User: The target is a stress-response A/B barrel domain-containing protein from Aspergillus, or possibly one domain of it, and the binder is a nanobody.

Target: MPPITRVVQIQFKDGVDADTRRTTLEKVRAMKVNCLSRETGQPYIQSIKVGKDVSPEPLNNGFTHQFILEFNSEADRDYYSSRDPAHQAVIAGLGPVLEKIQILDIIDGEI

Starting nanobody: QVQLQESGGGLVQAGGSLRLSCAASGRLSSFYLVGWYRQAPGKERELVATIIRTGVAYYADSVRGRFTIARDNAKNTVYLQMNSLNPEDTAVYYCNARRTLVTSDKENNYWGQGTQVTVSS

Predicted complex (target, then binder):
Amino acid sequence: MPPITRVVQIQFKDGVDADTRRTTLEKVRAMKVNCLSRETGQPYIQSIKVGKDVSPEPLNNGFTHQFILEFNSEADRDYYSSRDPAHQAVIAGLGPVLEKIQILDIIDGEI
Amino acid sequence: QVQLQESGGGLVQAGGSLRLSCAASGRLSSFYLVGWYRQAPGKERELVATIIRTGVAYYADSVRGRFTIARDNAKNTVYLQMNSLNPEDTAVYYCNARRTLVTSDKENNYWGQGTQVTVSS
């Protein structure tokens, strides 16, 4: 099963203050250790990068931040998307502060 | 069209409890994210609690441990049990339901009209 790279782009709602943005993003980063495989009880996300857009071109379409997640397999990505309770808690807290979200998954080299 | 109707607000003494209800005119199970927000006079609307379709809930720090959100899809109703109320909880409480995590599409994001909660000292 090939690795999956997930890219998530978000725009915070206007008026969400810096402290709320920071704590929200810290909860996203914490998924690296909090999202556990039901089979092994161990962390299964290989990497999470979280950051503010620093691109110089005026081409970000209003997105303010990005997360990049690496999964070893489609099965791990599927569990993350549909079943992982730690991920679901992050989703429940994220919804109220988001203006928009875009998610794309790739298998490197598949065109 | 889905309509949300809040009820259960009122006047209560500090330390007391209230249970808010939000009745949905459509199938509540079709909504991915449901929640309660509140707005005190002169303040911006703030999150109180959310719950996703699987039953996992999130709480604002100011209410964690005192409030409980639940959804009952069979009754098309979302509840907010509020315990240990204090005057700072005084606000209009609004129910919100969304078919997706976020929406730029107003047809998938619904708000109730609000119910007043007043906590006296």

Where is the site?

Model: It spans the target's helical stretch from Gln88 to Gly95, a loop carrying Pro96 and Leu98, and a strand from Glu99 to Ile101, with Gln11, Lys13 and Lys27 nearby. Numbering runs sequentially along each chain, not by an antibody scheme. All structures and outcomes here are computed, not measured. Mutations are always in the nanobody, and each mutant is compared with the reference, the best design so far.

User: The starting design has no reliable placement on the target, so CDR2's Tyr58 has no known partner. What's the verdict on Tyr58→Asp?

Model: Unfavourable, with weaker predicted binding. The mutant can't be placed reliably either, so contacts offer no explanation for the cost of trading a ring for a charge.

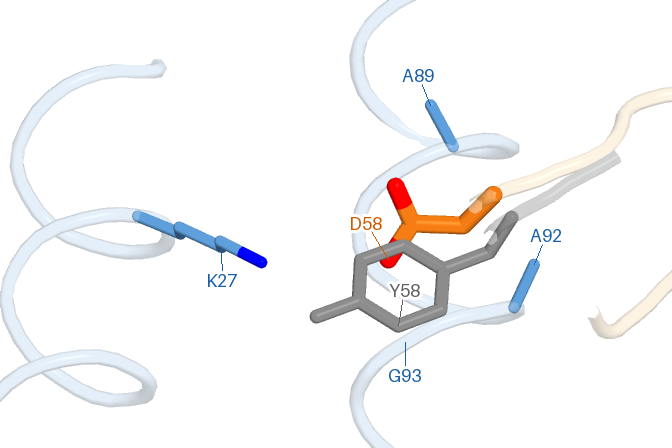
Tyr58→Asp near target Lys27, Ala89, Ala92 and Gly93, with the old side chain gray, the new one orange and target residues blue. In every panel, a dashed line is a polar contact in that particular model; only those that persist from model to model count as bonds in the text.

User: Leu101, in CDR3, also has no assignable contacts. How does Leu101→His fare against the reference?

Model: It fares worse in the prediction. Histidine is more polar than leucine, but with the docking still uncertain, no particular contact can be blamed.

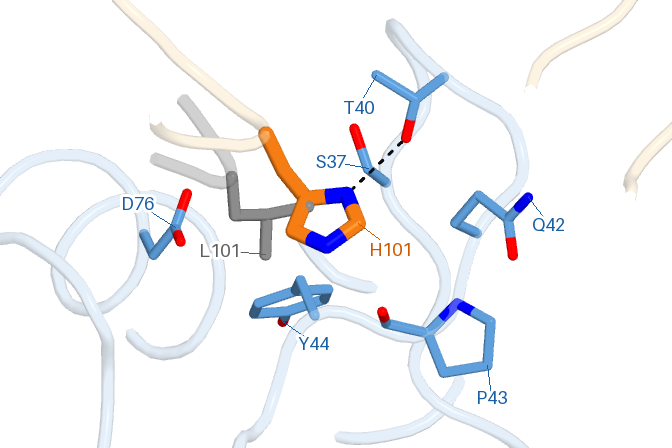
Leu101→His, with the old binder laid onto the new pose near target Ser37, Thr40, Gln42, Pro43, Tyr44 and Asp76.

User: Its neighbour Thr100 is equally unplaced. Would ordering Thr100→Leu give me a better binder?

Model: Yes, a better one by prediction, and it becomes the reference. The nanobody now has a credible position on the target, although Leu100 makes no lasting contact there. The effect may be indirect, perhaps through the shape of CDR3.

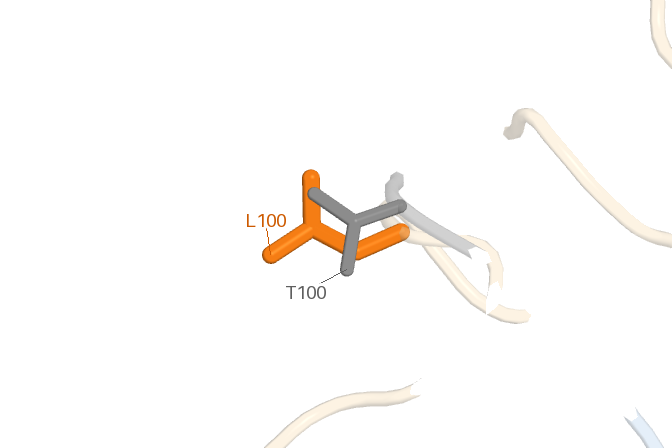
Thr100→Leu, with no target residue close enough to be drawn.

User: Glu107, further along CDR3, has no consistent target partner. Is binding impaired by Glu107→Leu?

Model: No, predicted binding is preserved. Leucine finds no partner either, which probably explains why losing the charge matters little. The reference keeps Glu107.

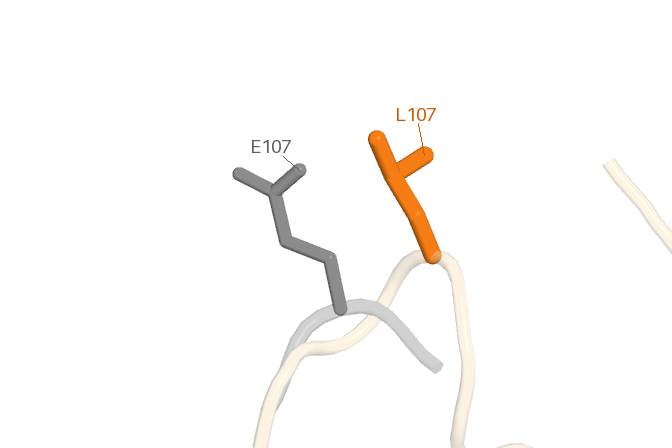
Glu107→Leu, with no target residue within drawing range.

User: Leu33 in CDR1 rests against target Gly95 and Pro96. I'm worried Leu33→Phe might wreck binding. Should I be?

Model: Yes, binding is predicted to worsen sharply, and the defined docking is lost. A rigid ring may not fit where leucine sits in this arrangement of the loops.

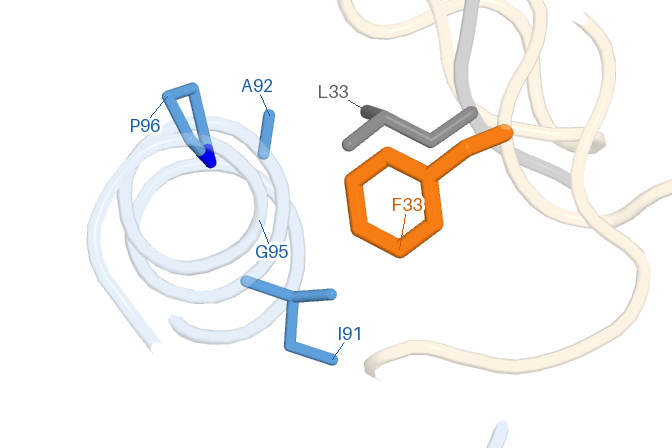
Leu33→Phe beside target Ile91, Ala92, Gly95 and Pro96.

User: In CDR2, Ile52 lies against target Gln88 and Ala92, and Val56 against Gln88 and Ala89. In CDR3, Arg98 hydrogen-bonds to the target's Gly95 backbone, near the like-charged Lys13, while Leu101 meets Ile91 and Gly95. Would Ile52→Val/Val56→Pro/Arg98→His/Leu101→Phe disrupt binding?

Model: Yes, predicted binding is badly disrupted, and no dependable complex remains. Histidine lacks arginine's reach, proline restricts the backbone, and the other two mutations reshape nonpolar contacts. Any of them could be responsible.

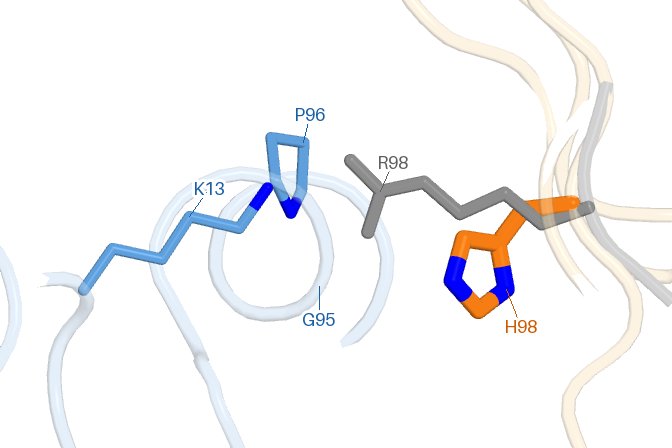
Arg98→His near target Lys13, Gly95 and Pro96, with the mutant laid onto the earlier pose.

User: Besides those contacts of Ile52 and Leu101, the nanobody's Tyr58 hydrogen-bonds to target Lys27 and covers Ala92 and Gly93. Its Val102 lies along target Leu98, Glu99, Lys100 and Ile101. What's the verdict on Ile52→Val/Tyr58→Leu/Leu101→Val/Val102→Ser?

Model: Strongly unfavourable, with much weaker predicted binding and no trustworthy placement. The mutant removes the tyrosine hydroxyl and trims nonpolar surface against both helix and strand, so the losses may add up.

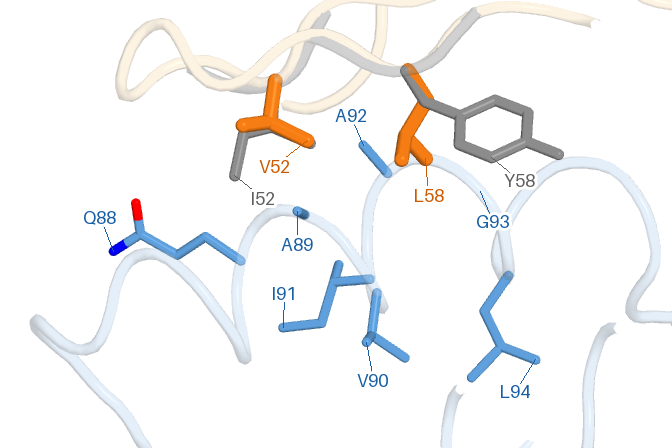
Tyr58→Leu and Ile52→Val beside target Gln88 through Leu94, with the mutant laid onto the earlier pose.

User: Lys106 in CDR3 has no regular contact with the target. How does Lys106→Arg compare with the reference?

Model: It fares about equally in the prediction. Arginine keeps the positive charge and likewise stays unpaired, so the reference is unchanged.

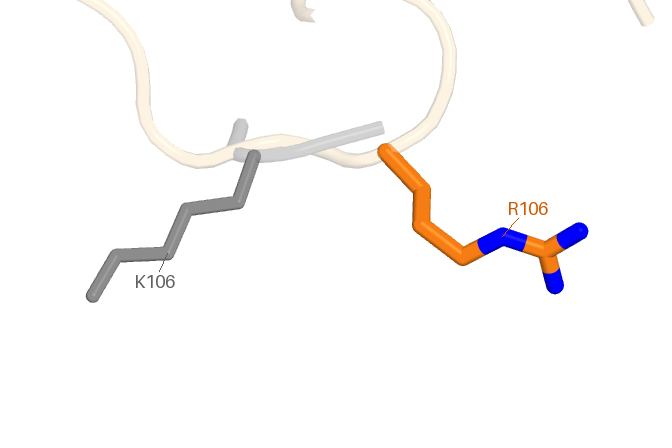
Lys106→Arg, with the old binder laid onto the new pose and no target residue near enough to draw.

User: CDR1's Tyr32 leans on target Ile91. Ile52 meets the target's helix, Val102 its strand, and Thr103 nothing consistently. Would ordering Tyr32→Trp/Ile52→Phe/Val102→Ala/Thr103→Val get me a better binder?

Model: No, the prediction is a far worse binder whose position is unresolved. Two larger rings could crowd the helix while alanine covers less of the strand, but these effects can't be separated.

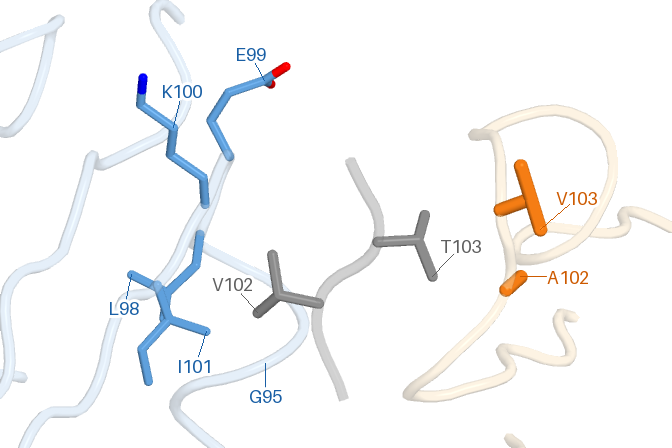
Val102→Ala and Thr103→Val near target Gly95 and Leu98 through Ile101, with the mutant laid onto the earlier pose.

User: In CDR2, Thr50 hydrogen-bonds to the backbone of target Ala92, and Ala57 just grazes that residue. Ile52 and Val102 sit as before. Is binding impaired by Thr50→Asp/Ile52→Phe/Ala57→Leu/Val102→Tyr?

Model: Yes, severely impaired in the prediction, with no clear docking left. Aspartate would make a poor partner for a backbone carbonyl, and the other three mutations add bulk where space may be short. None is isolated as the cause.

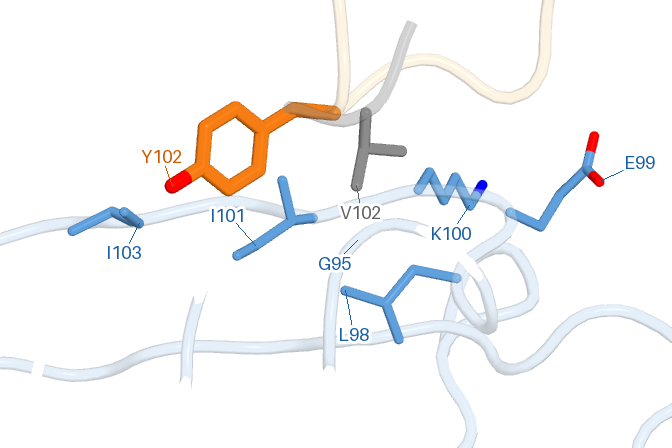
Val102→Tyr near target Gly95, Leu98 through Ile101 and Ile103, with the mutant laid onto the earlier pose.

User: Leu33 still touches target Gly95 and Pro96, while CDR3's Asp105, Lys106 and Glu107 have no stable partners. Should I worry about Leu33→Phe/Asp105→Gly/Lys106→Arg/Glu107→Leu?

Model: No, it should enhance binding, according to the prediction, and it becomes the reference. The nanobody shifts, and Phe33 nestles against target Ile91, Ala92, Leu94 and Gly95. Gly105 and Leu107 form backbone-to-backbone hydrogen bonds with target Ile101 and Glu99 respectively, much as neighbouring strands do. Leu107 also covers target Leu98, and Arg106 makes a salt bridge with Glu99 while lying against the like-charged Lys100.

Elsewhere, Ile52 gains target Ile91, and Arg98 gains a hydrogen bond to the target's Leu98 backbone. Tyr58 loses its bond to Lys27, and Leu101 leaves Ile91 and Gly95.

On their own, Phe33 is very harmful and Arg106 and Leu107 are neutral. Glycine's flexibility may let CDR3 line up with the strand in a position that accommodates the ring, but Gly105 is untested alone, so the credit goes to the combination.

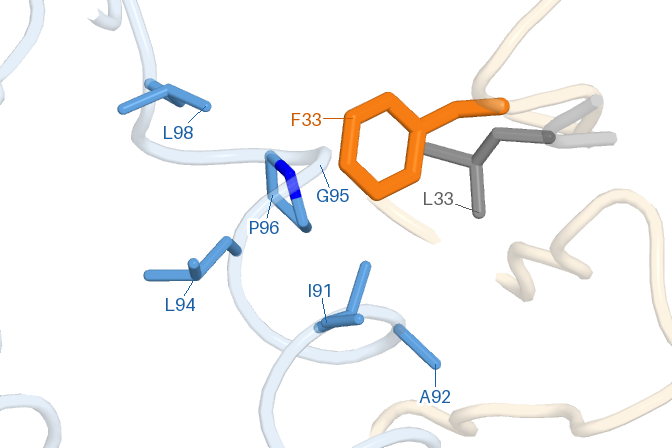
Leu33→Phe among target Ile91, Ala92, Leu94, Gly95, Pro96 and Leu98.

User: In this reference, Tyr32 no longer holds a contact with the target. Would Tyr32→Met disrupt binding?

Model: No, it greatly enhances predicted binding and becomes the reference. Met32 only brushes target Ile91, too little to explain so large a gain. Possibly a slimmer, flexible side chain lets the surrounding loops settle better.

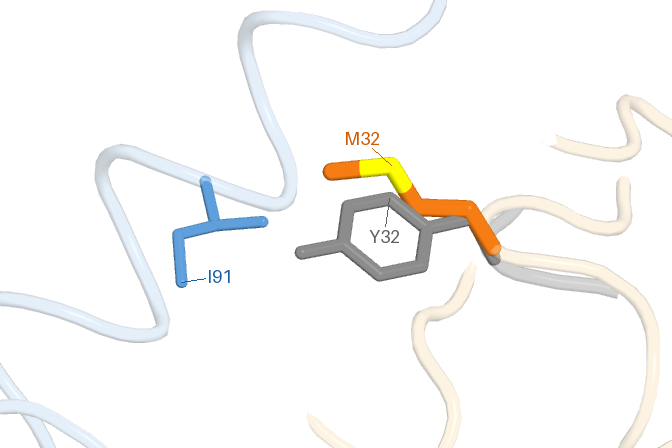
Tyr32→Met next to target Ile91.

User: Ile52 now contacts target Gln88, Ile91 and Ala92, and Tyr58 covers Ala92 and Gly93. Gly105 bonds to the target's Ile101 backbone, and Arg106 pairs with Glu99. What's the verdict on Ile52→Thr/Tyr58→Asp/Gly105→Ser/Arg106→Gly?

Model: Very unfavourable: predicted binding is much weaker and the placement becomes uncertain. Polar groups replace nonpolar cover on the helix, and the salt bridge can no longer form, so both halves of the interface probably suffer. Asp58 is also harmful alone in the starting design, though that doesn't establish its share here.

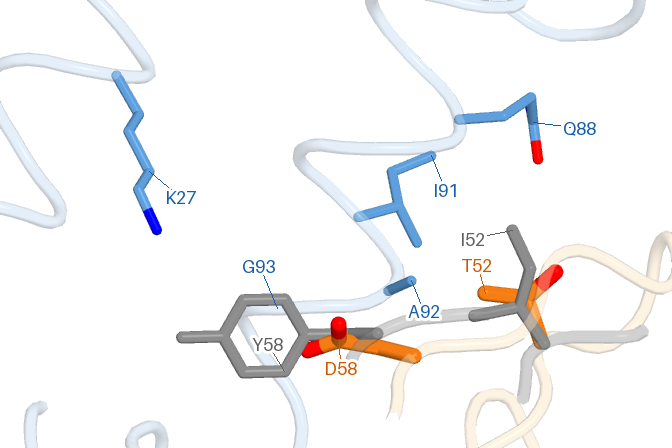
Tyr58→Asp and Ile52→Thr near target Lys27, Gln88, Ile91, Ala92 and Gly93.

User: Thr103 in CDR3 still lacks a persistent partner. How does Thr103→Ser fare?

Model: About equally, by prediction. Serine stays clear of the target too, so the missing methyl group seems unimportant. The reference keeps threonine.

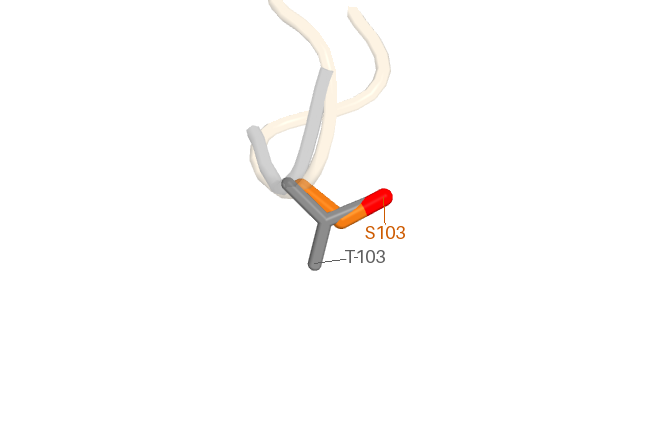
Thr103→Ser, with no target residue close enough to show.

User: In CDR2, Thr50 now only skims target Ala92 and Pro96. Ile52 sits on the helix, Thr54 touches and hydrogen-bonds to Gln88, and Val56 meets Gln88 and Ala89. Would ordering Thr50→Tyr/Ile52→Trp/Thr54→Asn/Val56→Asn give me a better binder?

Model: No, a much worse one is predicted, without a convincing docked position. Two big aromatics may hold CDR2 off the helix, and the asparagines alter both the hydrogen bonding and the nonpolar contact at target Gln88. Their individual costs are unknown.

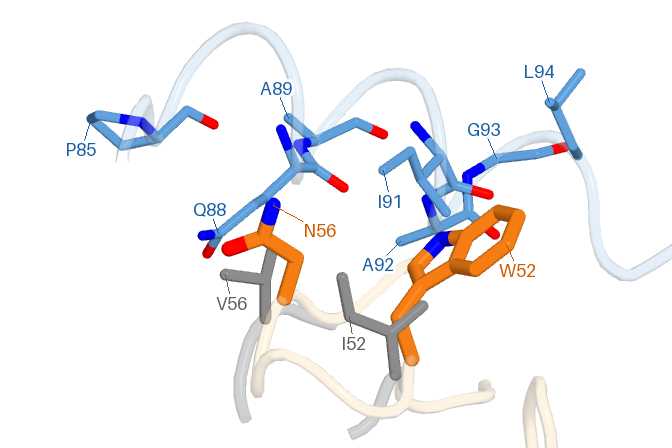
Ile52→Trp and Val56→Asn near target Pro85, Gln88, Ala89 and Ile91 through Leu94, with the mutant laid onto the earlier pose.

User: CDR3's Asn108 has no sustained contact with the target. Is binding impaired by Asn108→Gln?

Model: No, it's preserved in the prediction. The longer amide doesn't engage the target either, and the reference stands.

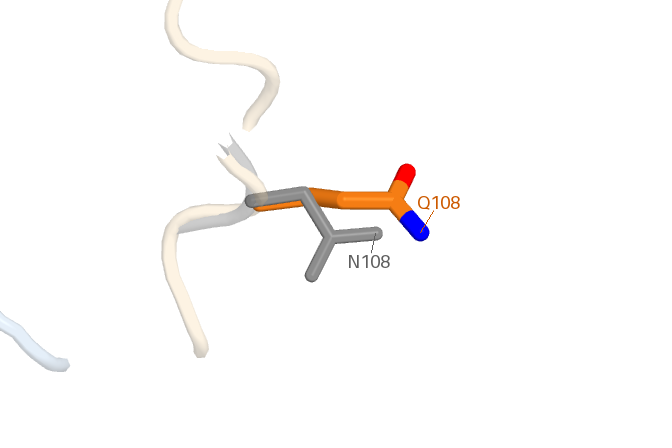
Asn108→Gln, with no target residue in range to be drawn.

User: Phe33 sits against target Ile91, Ala92, Leu94 and Gly95, and Thr54 bonds to Gln88. Leu107 covers target Leu98 and pairs with the Glu99 backbone, while Asn109 lightly touches Lys13. Might Phe33→Met/Thr54→Ser/Leu107→Arg/Asn109→Glu wreck binding?

Model: Yes, binding is predicted to worsen greatly, and the complex loses its definition. Losing the flat ring on the helix and putting a charge beside target Leu98 are plausible causes, though the four mutations can't be disentangled.

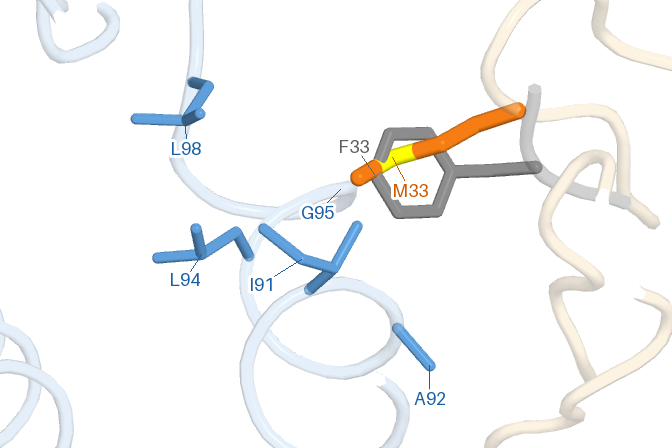
Phe33→Met near target Ile91, Ala92, Leu94, Gly95 and Leu98.

User: Which design comes out best overall?

Model: The one carrying Tyr32→Met/Leu33→Phe/Thr100→Leu/Asp105→Gly/Lys106→Arg/Glu107→Leu. It is predicted to bind far better than the start, and its interface is modelled with confidence.

Final nanobody: QVQLQESGGGLVQAGGSLRLSCAASGRLSSFMFVGWYRQAPGKERELVATIIRTGVAYYADSVRGRFTIARDNAKNTVYLQMNSLNPEDTAVYYCNARRLLVTSGRLNNYWGQGTQVTVSS

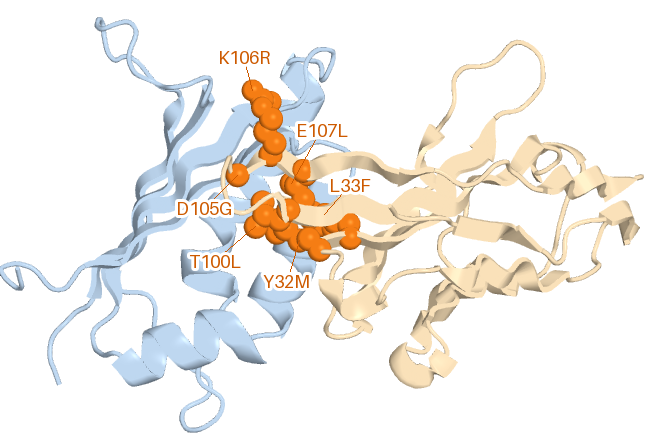
The whole final complex, with the target pale blue, the binder pale orange and side chains that differ from the start as orange spheres.

User: So what does this target want from a binder?

Model: The predictions favour a grip on both helix and strand. Against the target's helix, they favour mostly nonpolar side chains: aromatic Phe33 and Tyr58, and compact, branched Ile52 and Val56, with Thr54 hydrogen-bonding to target Gln88. The framework's Leu47 covers target Pro96, and the long Arg98 reaches the backbone of target Gly95 and Leu98.

Along the target's strand, they favour backbone pairing through Gly105 and Leu107, a positive Arg106 for target Glu99, and Leu107's nonpolar side chain over target Leu98. Met32 and Leu100 each help despite little or no direct contact, while binder positions 103 and 108 tolerate conservative changes.

They disfavour Phe33 without the accompanying CDR3 mutations and, in the starting design, Asp58 or His101. They also argue against changing several contact residues at once to bulkier, smaller or more polar ones. Every mutant that alters Ile52 fares far worse, but each carries other mutations, so the case for isoleucine itself is only suggestive.